# Nanobody mutations at a helix-and-loop surface of PuuR

The surface this nanobody covers is a patch of helices and connecting loops, where methionine, isoleucine and phenylalanine side chains lie among lysines, glutamates and exposed backbone. It belongs to the HTH-type transcriptional regulator PuuR from Desulfosporosinus, and the sequence shown may be one domain of that protein.

Target sequence: MWKNSFGDVMGANRIKQIRKKQKVTQKELSEMSGIAQSELSLIENNKKTCNVETAKKIAKALGFSVEHVWPD

Starting nanobody: EVQLVESGGGLVQPGGSLRLSCAASDYLSSFYWIGWYRQAPGKGREFVAAIFWDGSTHYADSVKGRFTISRDNSKNTVYLQMNSLRAEDTAVYYCAALPLSNPYDIYWGQGTQVTVSS

The two are predicted to dock like this:
């Protein structure tokens, strides 16, 4: 995992892959992570980057490290 | 394999209170999170609340301020204190847990019925 000059986590993510394997909806992940569903949707679909704090919240809810979810 | 056993469901009047328990067959420290989902007849599953390994908690917006999740590590048990109950809270409540050993496989209990009715 690496960050750009604004502190955003860069690269493709595995959020949708992990979430679907767990059979967890995007709404459920939103509530468990504390990240708004609209923001989670943009991040999950690679329409928006996120800072390390947001990445940590998502990864924690999924049960994986930030480096696992953002492997590049 | 982990087993989760819910208890404490029942019939209660609107405005009443109920406490659910979820007893796990393994130490609570073996889970990333343990918490509660619910499902009313004819509706999809809905997240209610979860407590994470570090003690932090998250709640669905519909229950914030009315429900409190807590744990007793010595009893391997998680509790859901439900106050100010409404008809909309009527559902089967399921305990669920995400294990450290396999974070792709959420464990589910068999459920306990909560009915809020006059």
């Amino acid at each position: 995992m690496w960050k750009n000059s604004f502190g955003d986590v860069m690269g493709a993510n595995r959020i949708k892959q992990i979430r679907k394997k767990q059979k967890v909806t995007q709404k459920e992940l939103s509530e468990m992570s504390g990240i708004a569903q609209s923001e989670l949707s943009l991040i999950e679909n690679n329409k928006k980057t996120c800072n390390v704090e947001t990445a940590k919240k998502i990864a924690k809810a999924l049960g994986f490290s930030v480096e696992h979810v953002w492997p590049d | 394999e982990v087993q989760l056993v819910e208890s404490g469901g029942g019939l209660v009047q609107p405005g009443g209170s109920l406490r659910l328990s979820c007893a796990a067959s393994d130490y609570l420290s073996s889970f990333y999170w343990i918490g509660w989902y619910r499902q009313a007849p004819g509706k999809g599953r809905e997240f209610v609340a979860a407590i994470f390994w570090d003690g932090s908690t998250h709640y669905a917006d519909s229950v914030k301020g009315r429900f409190t999740i807590s744990r007793d590590n010595s009893k391997n048990t998680v509790y859901l204190q439900m106050n100010s109950l409404r008809a909309e809270d009527t559902a089967v409540y399921y305990c669920a847990a995400l294990p450290l050993s396999n974070p792709y496989d959420i464990y589910w209990g068999q459920g306990t019925q909560v009915t809020v009715s006059s």

All structures and outcomes here are computed predictions, untested by experiment. Numbering runs sequentially along each chain and follows no antibody scheme.

At the start, the binder's CDR1 and CDR2 meet target Met32, Lys60, Ala61 and Gly63. Its framework reaches target Lys23, Glu28, Glu31 and Met32, while CDR3 covers target Ile18, Lys21, Gln22 and Phe64. Each trial is made from and compared with the template, the best design so far.

## Trial 1: Y104D

With Y104D in CDR3, predicted affinity falls sharply. Binder Tyr104 rests against target Ile18, Lys21 and Phe64, whereas the aspartate variant cannot be placed reliably. Losing the ring's nonpolar contact may be more than this template can tolerate.

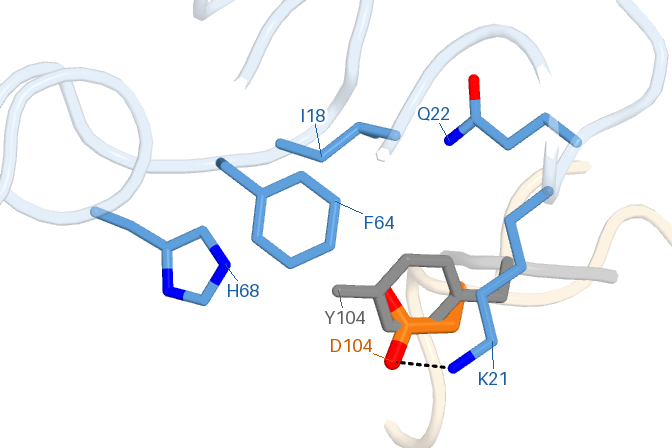
Y104D near target Ile18, Lys21 and Phe64, with the old side chain gray, the new one orange and target residues blue. These views use one predicted model apiece and draw its polar contacts as dashes; the discussion ignores those that don't recur across predictions.

## Trial 2: Y104F and I106V

Y104F and I106V, both in CDR3, bring a large predicted loss. Binder Phe104 keeps the tyrosine's partners, and Val106 grazes target Gln22 and Val24 as isoleucine does. Binder Phe47 even gains a backbone hydrogen bond to target Glu31, so the contacts do not explain the loss.

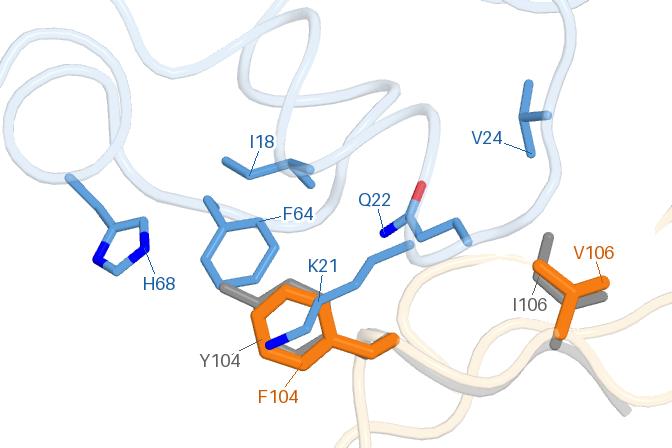
Y104F and I106V with target Ile18, Lys21, Gln22, Val24 and Phe64.

## Trial 3: P103A and Y104R

The CDR3 pair P103A and Y104R is strongly disfavored by the calculation. Binder Pro103 lies against target Phe64 and hydrogen-bonds through its backbone to target Gln22; the variant has no dependable placement. Alanine may loosen the loop, and arginine may be repelled by target Lys21.

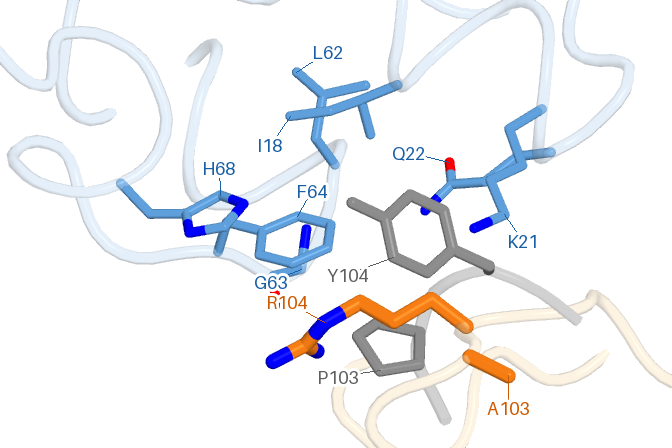
P103A and Y104R beside target Lys21, Gln22 and Phe64.

## Trial 4: F31L

F31L in CDR1 leaves predicted affinity about the same and is not kept. Neither side chain makes lasting contact with the target. Binder Tyr32 and Trp33 lose their hydrogen bonds to the target backbone, Tyr32 gains contact with target Lys60, and binder Glu46 nears the like-charged target Glu31, all with little net effect.

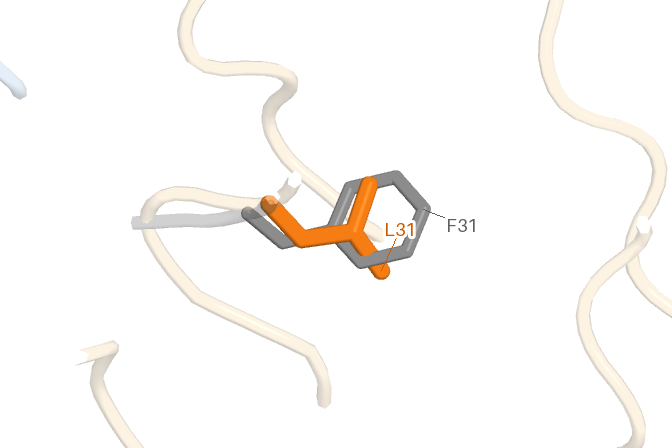
F31L, with no target residue close enough to draw.

## Trial 5: F52D and Y104L

Predicted affinity decreases greatly with F52D in CDR2 and Y104L in CDR3. Binder Phe52 normally covers target Lys60 and Ala61, and the variant's position is uncertain. Removing aromatic rings from separate parts of the interface probably costs too much nonpolar contact.

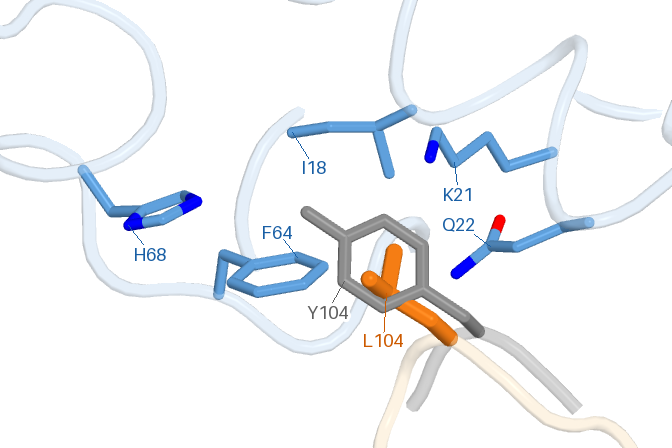
Y104L near target Ile18, Lys21 and Phe64.

## Trial 6: H58K and Y104D

Combining H58K in CDR2 with Y104D gives a predicted loss. Binder Lys58 still touches target Met32 but lacks histidine's hydrogen bond to its backbone. Binder Asp104 forms a salt bridge with target Lys21 while leaving target Ile18 and Phe64. The new charge pair apparently does not repay what is lost here.

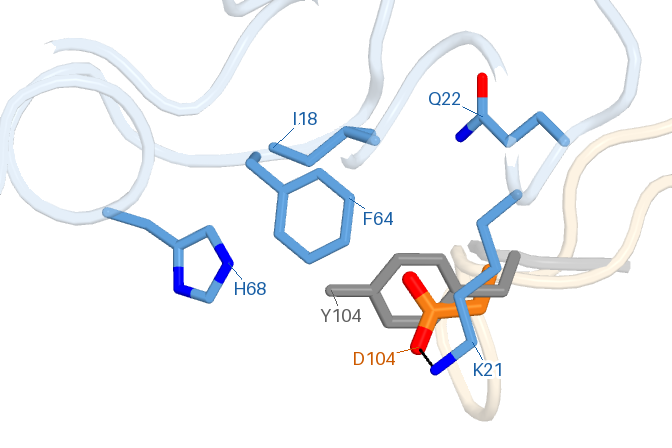
Y104D with target Ile18, Lys21 and Phe64.

## Trial 7: S56E and Y104D

When S56E in CDR2 accompanies Y104D, predicted affinity falls. Binder Glu56 turns serine's hydrogen bond with target Lys60 into a salt bridge, and binder Asp104 again pairs with target Lys21. Binder Phe47 gains contact with target Glu28. The missing ring, or the approach of binder Asp61 to the similarly acidic target Glu31, may outweigh these additions.

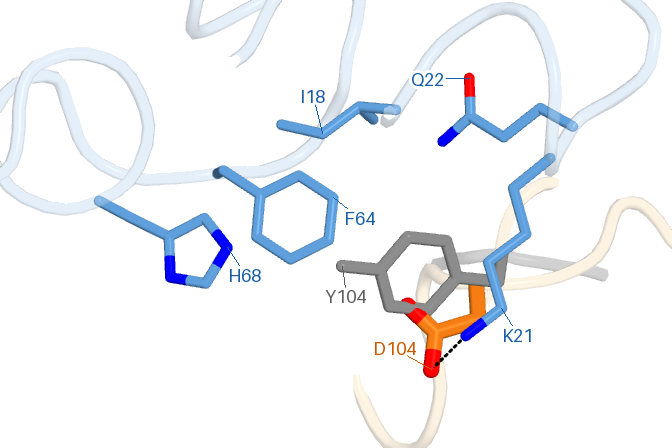
Y104D beside target Lys21, Gln22 and Phe64.

## Trial 8: S56V and Y104V

S56V with Y104V produces a large predicted loss. The side chain of binder Val56 cannot hydrogen-bond and only brushes target Lys60. Binder Val104 reaches target Phe64 but neither Ile18 nor Lys21. Either change could account for the result, and the starting design remains the template.

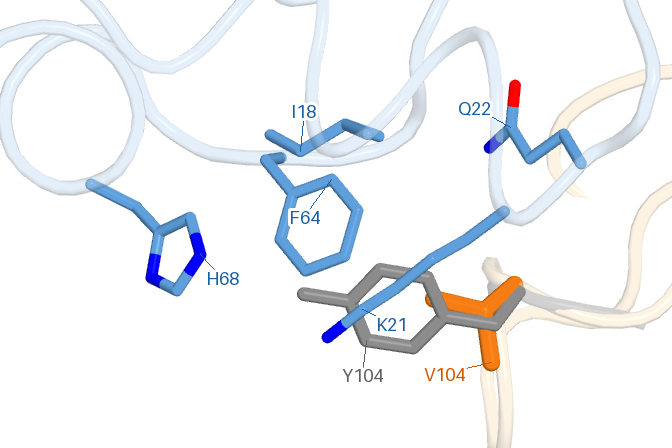
Y104V near target Ile18, Lys21 and Phe64.

## Trial 9: H58K and L100R

Predicted affinity rises with H58K in CDR2 and L100R in CDR3, and both enter the template. Binder Lys58 stays against target Met32 without the backbone hydrogen bond, and binder Tyr32 loses its bond to target Gly63. Neither leucine nor arginine at binder position 100 engages the target steadily. The contacts leave this gain unexplained.

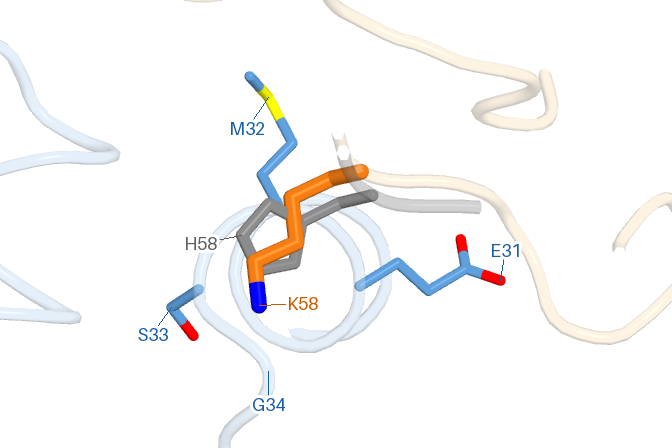
H58K beside target Glu31, Met32, Ser33 and Gly34.

## Trial 10: S56E and D105K

S56E and the CDR3 mutation D105K yield a predicted gain, and both are carried forward. Binder Glu56 makes a salt bridge with target Lys60 in place of serine's hydrogen bond, and binder Tyr32 regains its bond to target Gly63. Binder position 105 has no persistent contact before or after. The salt bridge is a plausible cause, though the charge reversal at 105 may contribute.

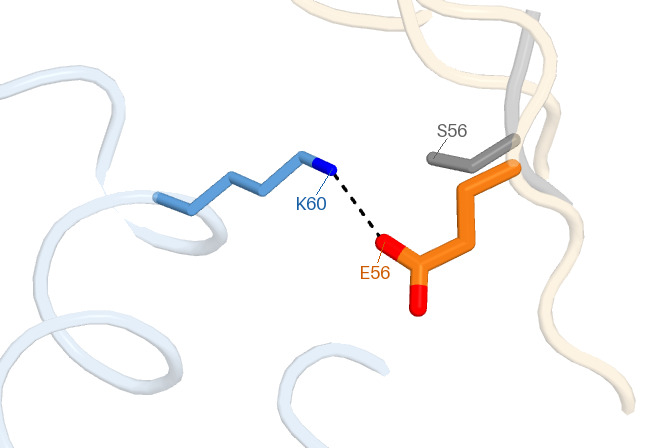
S56E next to target Lys60.

## Trial 11: P103L and Y104L

P103L with Y104L is disfavored by the calculation. Binder Leu103 keeps the backbone bond to target Gln22 but loses the contact that proline now makes with target Gly63. Binder Leu104 no longer reaches target Ile18. Binder Tyr32 and Trp33 also lose their hydrogen bonds to the target backbone, suggesting a shift that extends into CDR1.

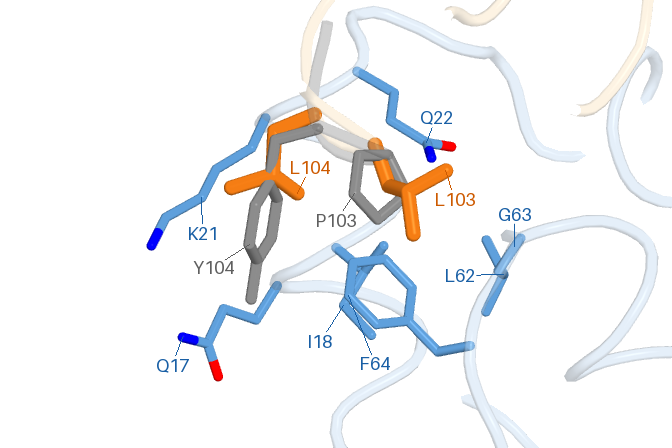
P103L and Y104L with target Ile18, Gln22, Gly63 and Phe64.

## Trial 12: Y32F and L98I

With Y32F in CDR1 and L98I in CDR3, predicted affinity decreases. Binder Phe32 remains against target Gly63 but has no hydroxyl to bond with its backbone. Binder Ile98 keeps leucine's faint contact with target Gln22, Leu62 and Gly63, though not Ala61. The lost polar group or the altered branching could be responsible.

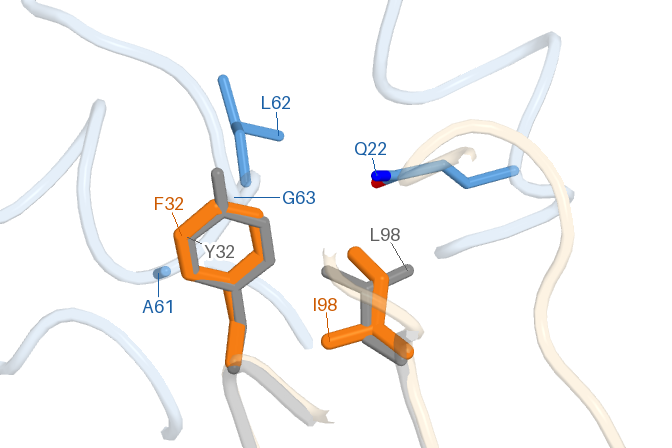
Y32F and L98I near target Gln22, Ala61, Leu62 and Gly63.

## Trial 13: A50V and P103K

A50V in CDR2 and P103K in CDR3 are roughly neutral in the calculation, so the template stands. Binder Val50 touches target Met32 as alanine does. Binder Lys103 preserves proline's contacts and adds a hydrogen bond to the backbone of target Gly63. Meanwhile, binder Tyr32 trades its own bond there for contact with target Lys60, and binder Phe52 loses a contact with target Met32. These changes may cancel.

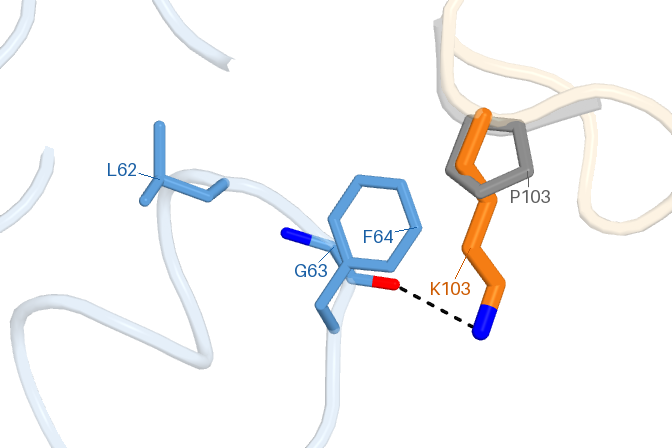
P103K beside target Leu62, Gly63 and Phe64.

## Trial 14: F52D and K58M

The CDR2 mutations F52D and K58M cause a large predicted loss. In the template, binder Phe52 spans target Met32, Lys60 and Ala61, and binder Lys58 also meets that methionine. The variant cannot be positioned with confidence. Aspartate probably suits this partly nonpolar spot poorly despite the nearby target lysine, although F52D is not tested alone.

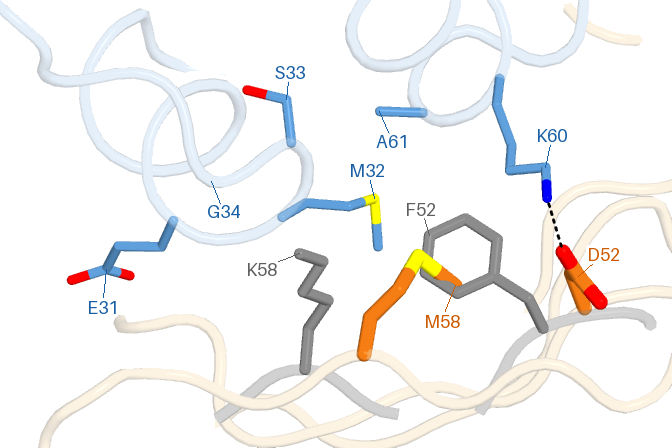
F52D and K58M with target Met32, Lys60 and Ala61.

## Trial 15: L98N and Y104R

Predicted affinity falls steeply with L98N and Y104R. Binder Asn98, like leucine, only skims the target. Binder Arg104 keeps target Lys21 and Phe64 and hydrogen-bonds to target His68, but it loses target Ile18 and comes near target Arg14, where repulsion is plausible. Elsewhere, binder Ile106 settles against target Gln22 and binder Tyr32 loses its bond to target Gly63.

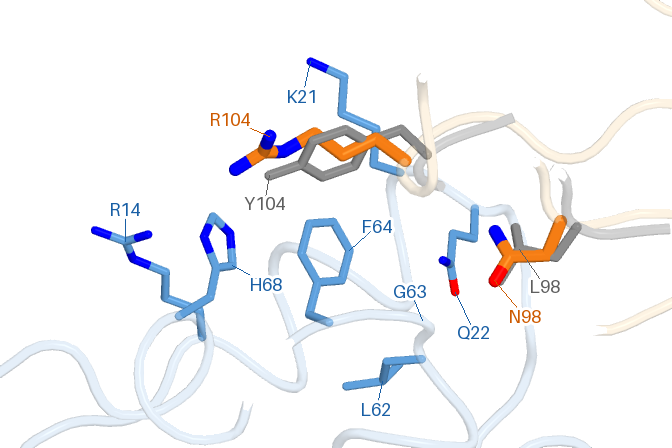
L98N and Y104R among target Arg14, Lys21, Gln22, Phe64 and His68.

## Trial 16: Y32F and L98E

Y32F with L98E is heavily disfavored by the calculation. The hydroxyl that bonds to target Gly63 is gone, and no reliable binding arrangement emerges. Trial 12 shares Y32F and this template but loses less, so glutamate fares worse than isoleucine at binder position 98, perhaps because its charge would be partly buried.

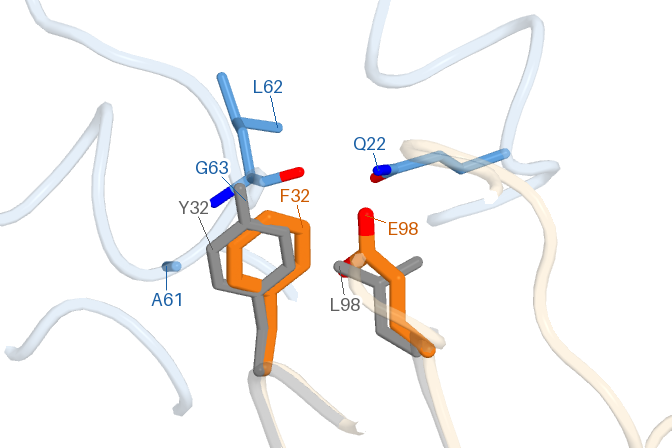
Y32F and L98E laid onto the template's pose, near target Gln22, Ala61, Leu62 and Gly63.

## Trial 17: Y32Q

Y32Q increases predicted affinity and joins the template. Binder Gln32 stays against target Gly63 but hydrogen-bonds to the backbone of target Lys60 instead. As the only mutation, it accounts for the gain. Its flexible amide may meet this stretch of backbone more comfortably than a hydroxyl on a rigid ring.

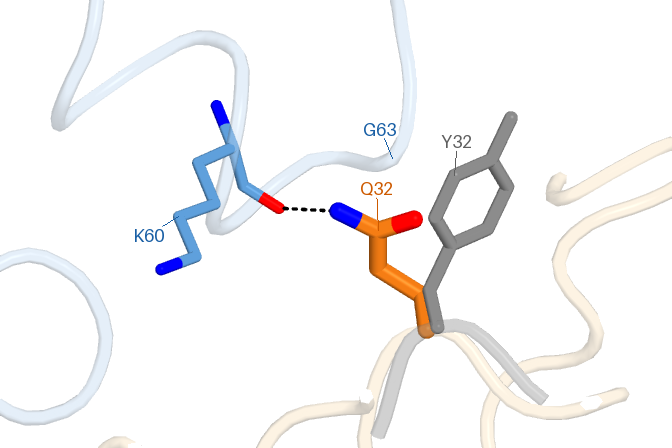
Y32Q with target Lys60 and Gly63.

## Trial 18: Y104D

On this template, Y104D leaves predicted affinity essentially unchanged and is not adopted. Binder Asp104 gives up target Ile18 and Phe64 for a salt bridge with target Lys21. The same mutation brings a large predicted loss in trial 1, so the accumulated mutations seem to make the interface less dependent on the tyrosine.

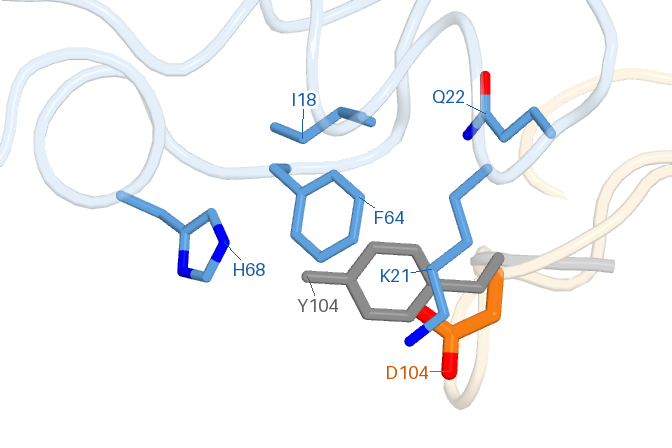
Y104D alongside target Ile18, Lys21 and Phe64.

## The design with Y32Q, S56E, H58K, L100R and D105K

The best design is the template from trial 17. The calculation favors it by a wide margin over the start and models its interface confidently.

Final nanobody: EVQLVESGGGLVQPGGSLRLSCAASDYLSSFQWIGWYRQAPGKGREFVAAIFWDGETKYADSVKGRFTISRDNSKNTVYLQMNSLRAEDTAVYYCAALPRSNPYKIYWGQGTQVTVSS

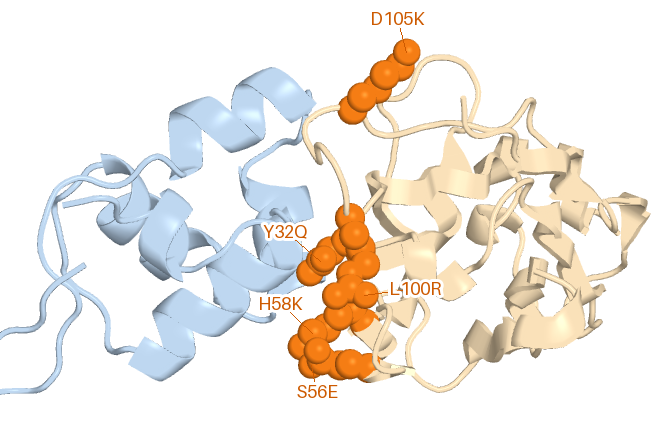
The whole final complex, with the target pale blue, the binder pale orange and side chains that differ from the start as orange spheres.

## What this target wants from a binder

The predictions favor a binder that surrounds target Met32 with nonpolar surface, supplied here by Trp33, Phe47, Ala50, Phe52 and the long side chain of Lys58. They also favor acidic binder residues, Asp54 and Glu56, at target Lys60, and glutamine at binder position 32 to reach that lysine's backbone. In the framework, Tyr37 and Arg45 engage target Glu28, though neither is varied. Binder Glu56, Lys58, Arg100 and Lys105 arrive in pairs, so their individual worth is unknown.

In CDR3, the favored design bonds to target Gln22 through the backbone of Pro103 and covers target Ile18, Lys21 and Phe64 with Tyr104. No variant lacking that tyrosine improves on its template, and aspartate draws level only once the rest of the design has improved. The calculation disfavors the combinations that put an acid at binder position 52 or 98, phenylalanine at 32, or arginine at 104, so these are the changes to avoid.